# Mutating a minibinder against phospholipase A2

The target was a phospholipase A2 from Pseudonocardiaceae, possibly one domain of a larger protein.

Target sequence: MTATARFTRRLAGTTAIAASIMLAGGTAQAADIPSVTDQYLYSTSLSSFSQIRNDRPYPTQLDWSSDACSWSPDRPLGYDFTRACHRHDFGYRNYKRQNRFSESARKRIDDKFYSDMKTICAGRWACNSAAWTYYKAVRQFGAS

Starting minibinder, 64 residues in three helices: QLSPVEKARELARELVRIGRANAPVVKKLLVYELYEMQEKKVKDNPEKIKKAKEILEKLLKEVE

Computed backbone of the complex, before any changes:
């Protein structure tokens, strides 16, 4: 693979993460899986995360499984938080797998979940109210 | 026919649709809906039901 993944604007959603660095004269590089996890959680837009998730990179080292928002009612007030729930599950499951799932890490993942839901809501107050409620739910019920 | 959770969800949607809801009202209804789902998951475990009720009361106080 080359840096050619950036040849066209039609692939504008493709991130450098999947392409990583390619050094002159280099070979395939080893991934630091905790750093990749954090980049997908905290340095990737929600829309780009969803695109990356479709490709399931590092499939033996990253847990891409999700039961979406199954812990909660389906679409509250008709709003669909599925993409945010996918990233939240990714954070929880991979931090647990990596033995990094402390209470401070959980709080940070939960805060990102709230931010992602608010992005979906785009300023709509009823959606923001549902987002607040789901955030509180993971804060109170998600510690295991 | 409809469970209490389903009824609460339909009430919240109706109140939003007719313009009679505000953020605290919607949050309270959704908190009750979440509690009902948690109660069903824990079924006959009195300690877990008690914890879910304590969390419900805490969340209701945090509304507003």
């Amino acid at each position: 693979m080359t840096a050619t993944a950036r040849f066209t604007r039609r692939l504008a959603g493709t991130t450098a993460i999947a392409a990583s660095i390619m050094l002159a004269g280099g070979t395939a590089q080893a991934a630091d899986i905790p750093s990749v996890t954090d980049q997908y959680l905290y340095s990737t837009s929600l829309s780009s995360f969803s695109q990356i998730r479709n490709d399931r990179p590092y499939p033996t080292q990253l847990d891409w499984s999700s039961d979406a928002c199954s812990w909660s009612p389906d679409r509250p007030l008709g709003y669909d938080f599925t993409r945010a729930c996918h990233r939240h599950d990714f954070g929880y499951r991979n931090y647990k797998r990596q033995n990094r799932f402390s209470e401070s890490a959980r709080k940070r993942i939960d805060d990102k979940f709230y931010s992602d839901m608010k992005t979906i809501c785009a300023g709509r107050w009823a959606c923001n109210s549902a987002a607040w409620t789901y955030y509180k739910a993971v804060r109170q019920f998600g510690a295991s | 026919q409809l469970s209490p959770v389903e009824k609460a969800r339909e009430l919240a949607r109706e109140l939003v649709r007719i313009g009679r809801a505000n953020a605290p009202v919607v949050k309270k209804l959704l908190v009750y809906e979440l509690y009902e789902m948690q109660e069903k998951k824990v079924k006959d475990n009195p300690e877990k039901i008690k914890k879910a009720k304590e969390i419900l009361e805490k969340l209701l106080k945090e509304v507003e």

The site combined a helical stretch of the target, from W125 to F141, with loop residues between S70 and L77. The binder faced it with helices 2 and 3. All structures and binding changes described here were predicted by computer, and none was measured in the lab.

Each round mutated the running best, meaning the best design up to that point. Mutated residues always belong to the binder.

## Round 1: K58->R

The K58->R variant was predicted to keep about the same affinity. On helix 3, K58 had rested against target Q140, and arginine formed a hydrogen bond with that residue. An exposed hydrogen bond competes with water, which may explain why it added little. The starting design remained the running best.

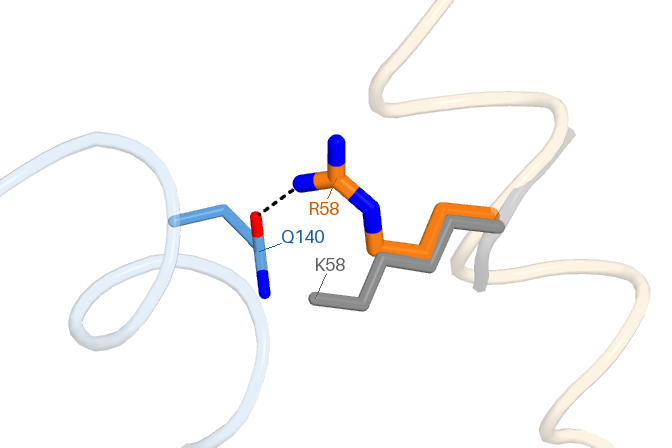
K58->R beside target Q140, with the old side chain in gray, the new one in orange and the target in blue. In every panel, a dashed line is a polar contact in that particular model; the text follows the consensus of the predictions, so the two can differ.

## Round 2: R13->K and K27->I

R13->K with K27->I left the running best as the better predicted binder. R13, on helix 1, had no lasting target contact, whereas K27, on helix 2, lay against target S129 and W132. The variant could not be placed reliably. Lysine's long, flexible chain may suit the tryptophan ring better than branched isoleucine does, although the mutations were not tested separately. Both were dropped.

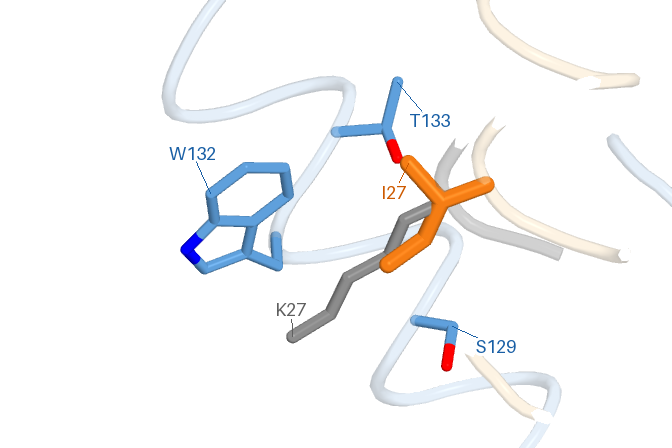
K27->I with target S129, W132 and T133.

## Round 3: V16->W and K27->F

When V16->W and K27->F went into the binder, predicted affinity fell sharply. V16 sat on helix 1 without a steady target partner, K27 had met target S129 and W132, and no dependable binding arrangement emerged afterwards. Phenylalanine could have crowded the interface, or the large tryptophan could have disturbed the binder's own fold. Neither was kept.

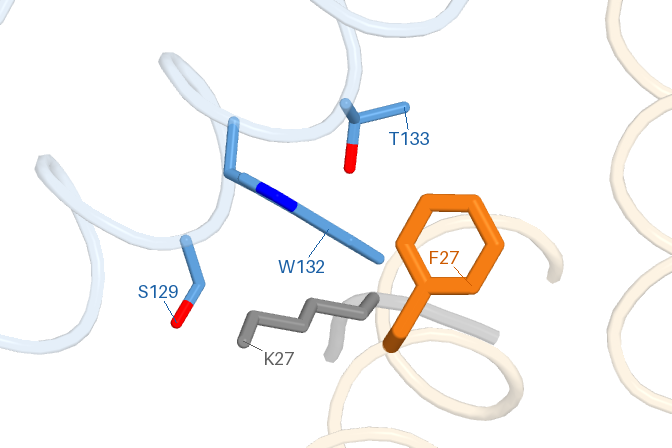
K27->F with target S129, W132 and T133.

## Round 4: A23->P and K51->R

With A23->P and K51->R, the design ranked above the running best in predicted binding. Proline, at the start of helix 2, sat against target W125 as alanine had. On helix 3, R51 grazed target Q140, where K51 had made no steady contact. Proline is well tolerated in a helix's first turn and pairs well with aromatic rings, so it plausibly helped, but its share was not isolated. Both mutations were carried forward.

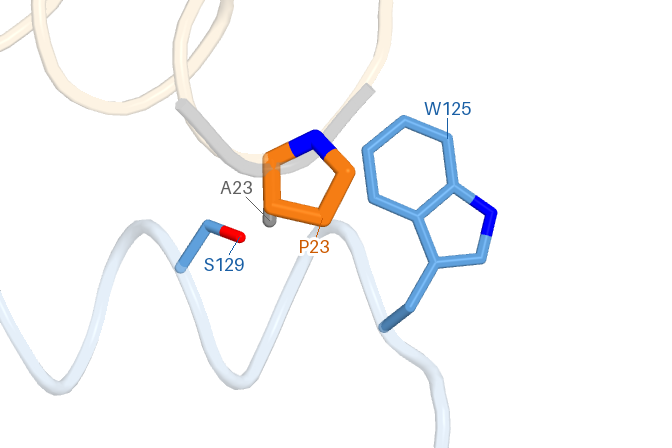
A23->P near target W125 and S129.

## Round 5: R51->K and I55->N

The variant carrying R51->K and I55->N was predicted to bind worse. Restoring lysine removed the faint touch on target Q140, while N55, on helix 3, still met target Q140 and F141. Elsewhere, binder L59 gained contact with target Q140, and binder L34 lost target A137. Polar asparagine is probably a poorer neighbor for a phenyl ring than isoleucine, though the reversion may also have mattered. The running best stood.

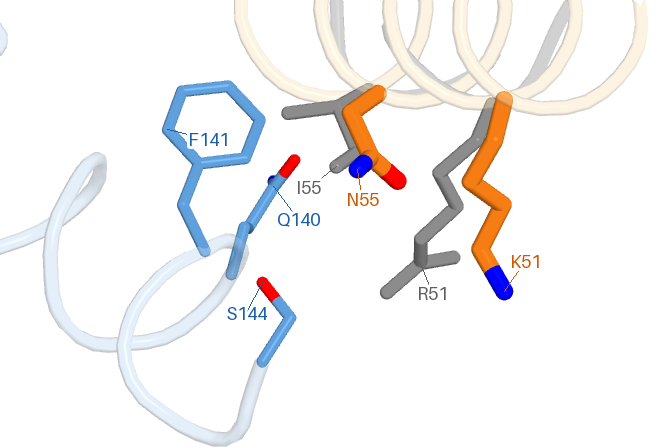
I55->N and R51->K with target Q140, F141 and S144.

## Round 6: L59->E

The L59->E variant suffered a large loss of predicted affinity. L59, on helix 3, had leaned on target K136, and the glutamate variant had no trustworthy placement. An acid beside a lysine can look attractive, but much of lysine's side chain is hydrocarbon. Leucine probably covered that portion, in a spot where shielding a charge from water would be costly. L59 stayed.

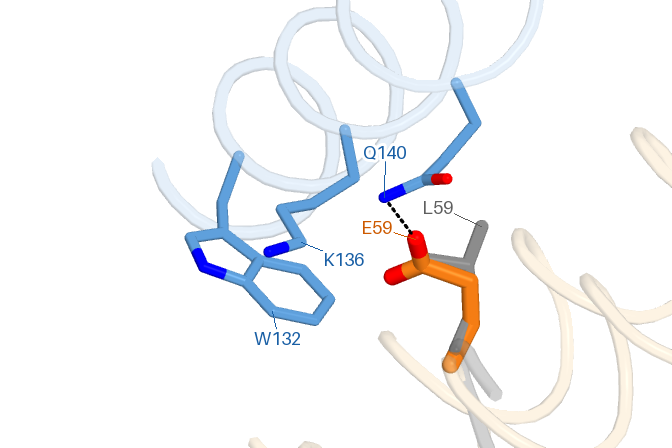
L59->E among target W132, K136 and Q140.

## Round 7: P23->N

Had P23->N gone ahead, it would have replaced the running best with a far weaker predicted binder. Proline had lain against target W125, and with asparagine the complex became uncertain. This single mutation showed that position 23 mattered, perhaps because a compact nonpolar ring fits the tryptophan and steadies the start of the helix better than a polar amide. Proline was retained.

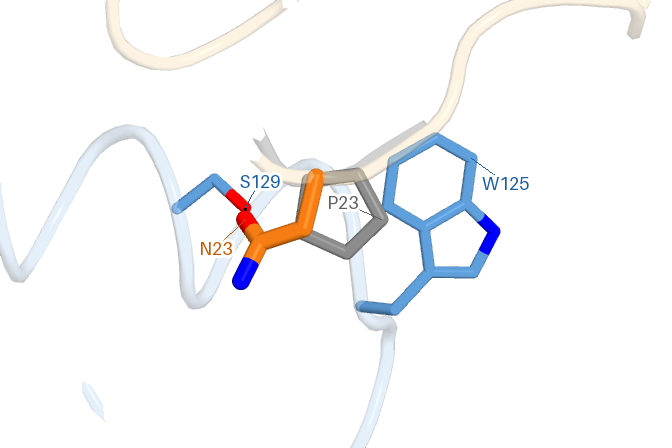
P23->N near target W125 and S129.

## Round 8: P23->L and E62->F

When P23->L and E62->F were introduced, computed affinity dropped steeply. P23 had contacted target W125, while E62, late in helix 3, had touched target W132 and formed a salt bridge with target K136. The new contacts could not be assigned with confidence. Phenylalanine cannot make a salt bridge and leucine lacks proline's rigidity, so either could have been responsible. Both were discarded.

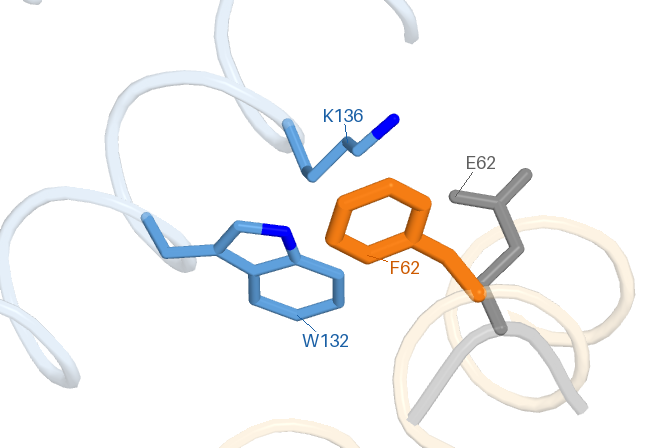
E62->F with target W132 and K136, the variant superimposed on the earlier design's pose.

## Round 9: L34->I

With L34->I, predicted binding rose above that of the running best. In the running best, L34 on helix 2 contacted target A137 and F141. Isoleucine kept A137 and met target S72 and Y134 in place of F141, and binder E33 gained contact with target P73. The two side chains are isomers, so shape was the likely cause: branching closer to the backbone seemed to fit better between the target's loop and helix. The mutation was adopted.

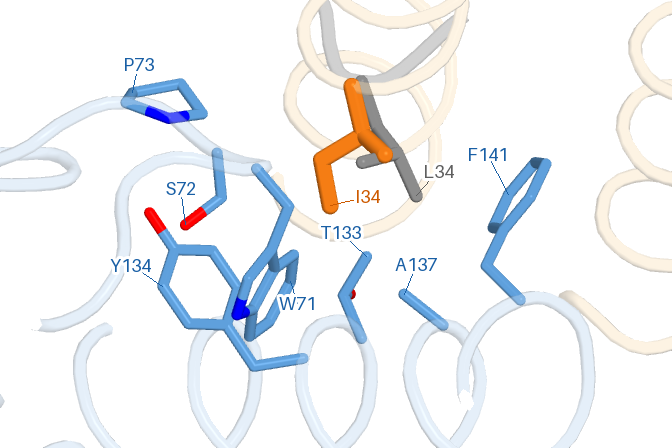
L34->I amid target residues including S72, Y134, A137 and F141.

## Round 10: A21->V and K27->F

The A21->V and K27->F variant was modelled as a much worse binder. A21, in the loop before helix 2, had only brushed target W125, and K27 had lain along target S129 and W132. No reliable complex resulted. K27->F had now accompanied a large loss with different partner mutations, which cast suspicion on it without isolating it. The pair was rejected.

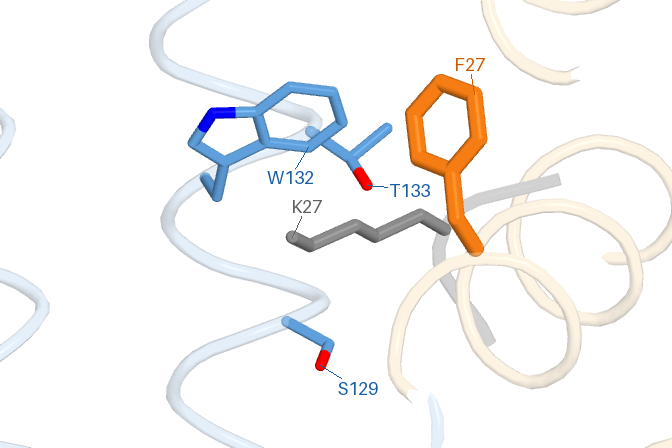
K27->F beside target S129, W132 and T133.

## Round 11: N22->G and M37->I

The variant with N22->G and M37->I gained predicted affinity. Loop position 22 skimmed target W125 before and after, and I37 on helix 2 met target W71, S72 and P73 just as methionine had. The contacts therefore did not explain the gain. Glycine may have eased the turn, or isoleucine may have had less flexibility to lose on binding. Both entered the running best.

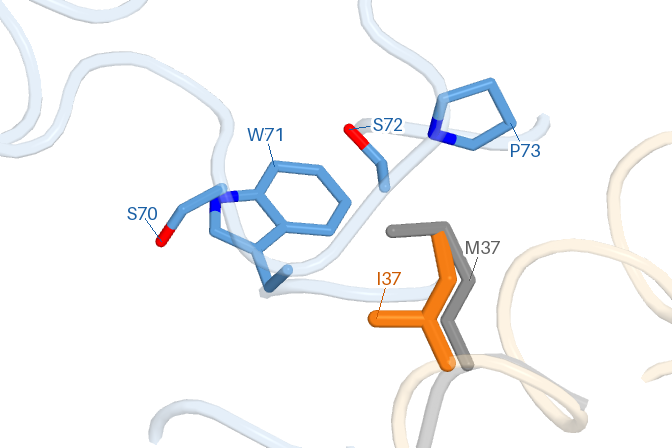
M37->I against target S70, W71, S72 and P73.

## Round 12: A52->V and K58->F

A52->V with K58->F roughly matched the running best in predicted binding. On helix 3, valine only grazed target F141, as alanine had, and phenylalanine took over lysine's contact with target Q140. Together with round 1, this suggested that position 58 tolerated quite different side chains. Neither mutation was carried forward from this round.

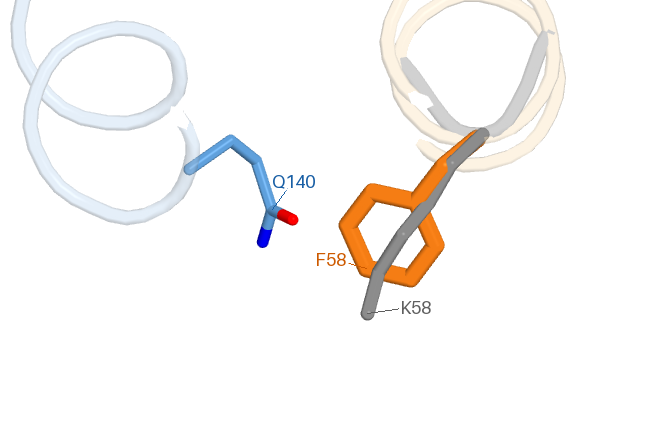
K58->F beside target Q140.

## Round 13: K27->L and I55->L

When K27->L and I55->L went in, expected affinity fell a long way. K27 had contacted target S129 and W132, and I55 had contacted target Q140 and F141, but the variant's position on the target was unresolved. Losing lysine's reach or charge could have hurt, as could moving the branch point at position 55. The running best was unchanged.

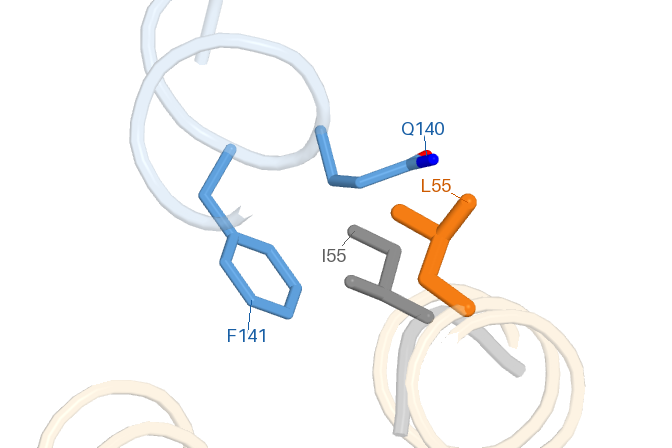
I55->L with target Q140 and F141.

## Round 14: I18->S

With I18->S, the design ranked below the running best as a predicted binder. Neither side chain at this helix 1 position held a steady contact with the target, so the interface offered no explanation. Small, polar serine may have weakened the internal packing that supports the binding helices. Isoleucine stayed.

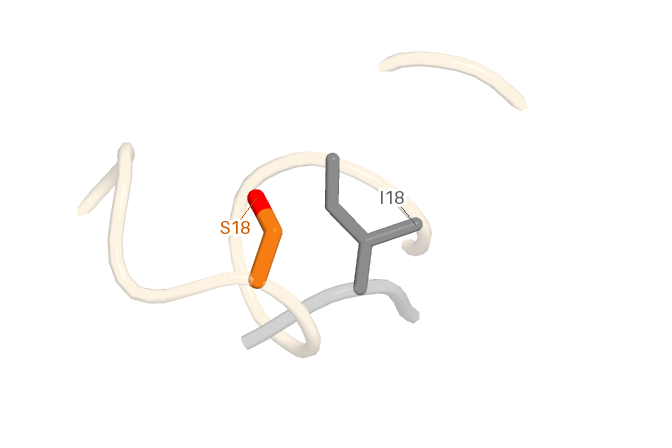
I18->S, with the old binder superimposed on the new pose and no target residue near enough to draw.

## Round 15: E33->M and I55->L

The E33->M and I55->L variant was predicted to bind far worse. E33, on helix 2, had rested on target P73, and I55 on target Q140 and F141. Afterwards the binder could not be positioned with confidence. I55->L had also featured in the large loss of round 13, hinting that isoleucine's shape mattered there, although it was never tested alone. Both mutations were dropped.

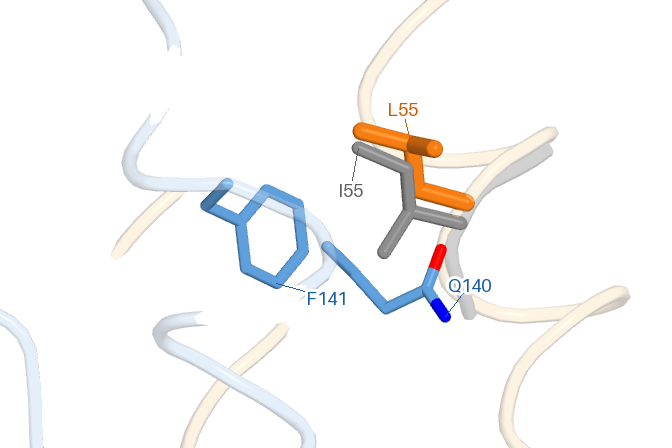
I55->L beside target Q140 and F141.

## Round 16: V31->L and A52->V

The V31->L and A52->V variant was predicted to gain affinity. On helix 2, leucine turned a marginal contact with target T133 into a firm one, and on helix 3 valine did the same with target F141. Each added a little hydrocarbon, plausibly filling a gap. A52->V had brought no evident benefit alongside K58->F in round 12, so the gain may have depended on L31 or on the combination. Both were kept.

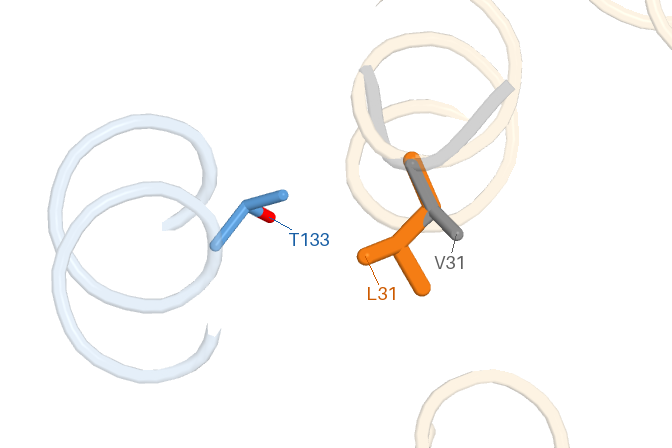
V31->L next to target T133.

## Round 17: L30->A and E62->A

L30->A with E62->A left the running best far ahead in predicted binding. L30, on helix 2, had spanned target P76, L77, A130 and T133, whereas alanine reached only T133. A62 lost the salt bridge to target K136 and scarcely reached target W132. Shortening these side chains probably left a central cavity as well as removing a charge pair, and the two costs could not be separated. Neither mutation was kept.

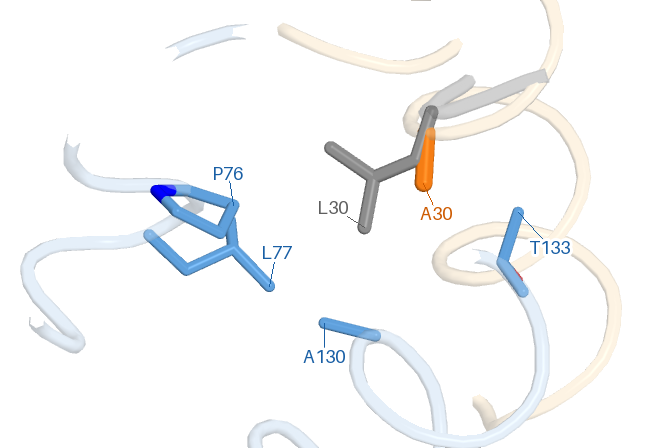
L30->A with target P76, L77, A130 and T133.

## The final design

The best design overall came from round 16 and ranked far above the start in predicted binding, with a confidently modelled interface. It carried N22->G, A23->P, V31->L, L34->I, M37->I, K51->R and A52->V.

Final sequence: QLSPVEKARELARELVRIGRAGPPVVKKLLLYEIYEIQEKKVKDNPEKIKRVKEILEKLLKEVE

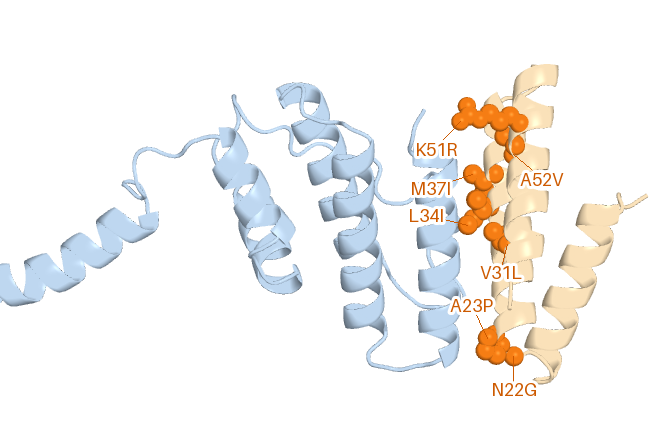
The final complex, with the target in pale blue, the binder in pale orange and side chains that differ from the start as orange spheres.

## What this target wants from a binder

The predictions favored a closely fitted, mostly nonpolar face on helix 2. Proline at 23 met target W125, V26 lay against target L77, W125 and S129, and leucines at 30 and 31 covered target T133, with L30 also reaching the target's loop. Isoleucines at 34 and 37 fitted around target S72. Longer polar side chains completed this face: K27 along target W132, E33 on target P73, and Q38, never mutated, hydrogen bonding to the backbone of target W71.

On helix 3, the predictions favored branched nonpolar residues, V52 and I55, against target F141, with leucine at 59 and glutamate at 62 beside target K136. Position 58 accepted lysine, arginine or phenylalanine.

The clearest things to avoid, from single mutations, were polar replacements for nonpolar residues: asparagine at 23, glutamate at 59 and, away from the interface, serine at 18. Paired mutations argued less directly against hydrophobic replacements for K27, leucine or asparagine at 55, shortening L30 and removing the acid at 62. Even leucine and isoleucine were not interchangeable here, so the predictions favored matching shape as well as chemistry.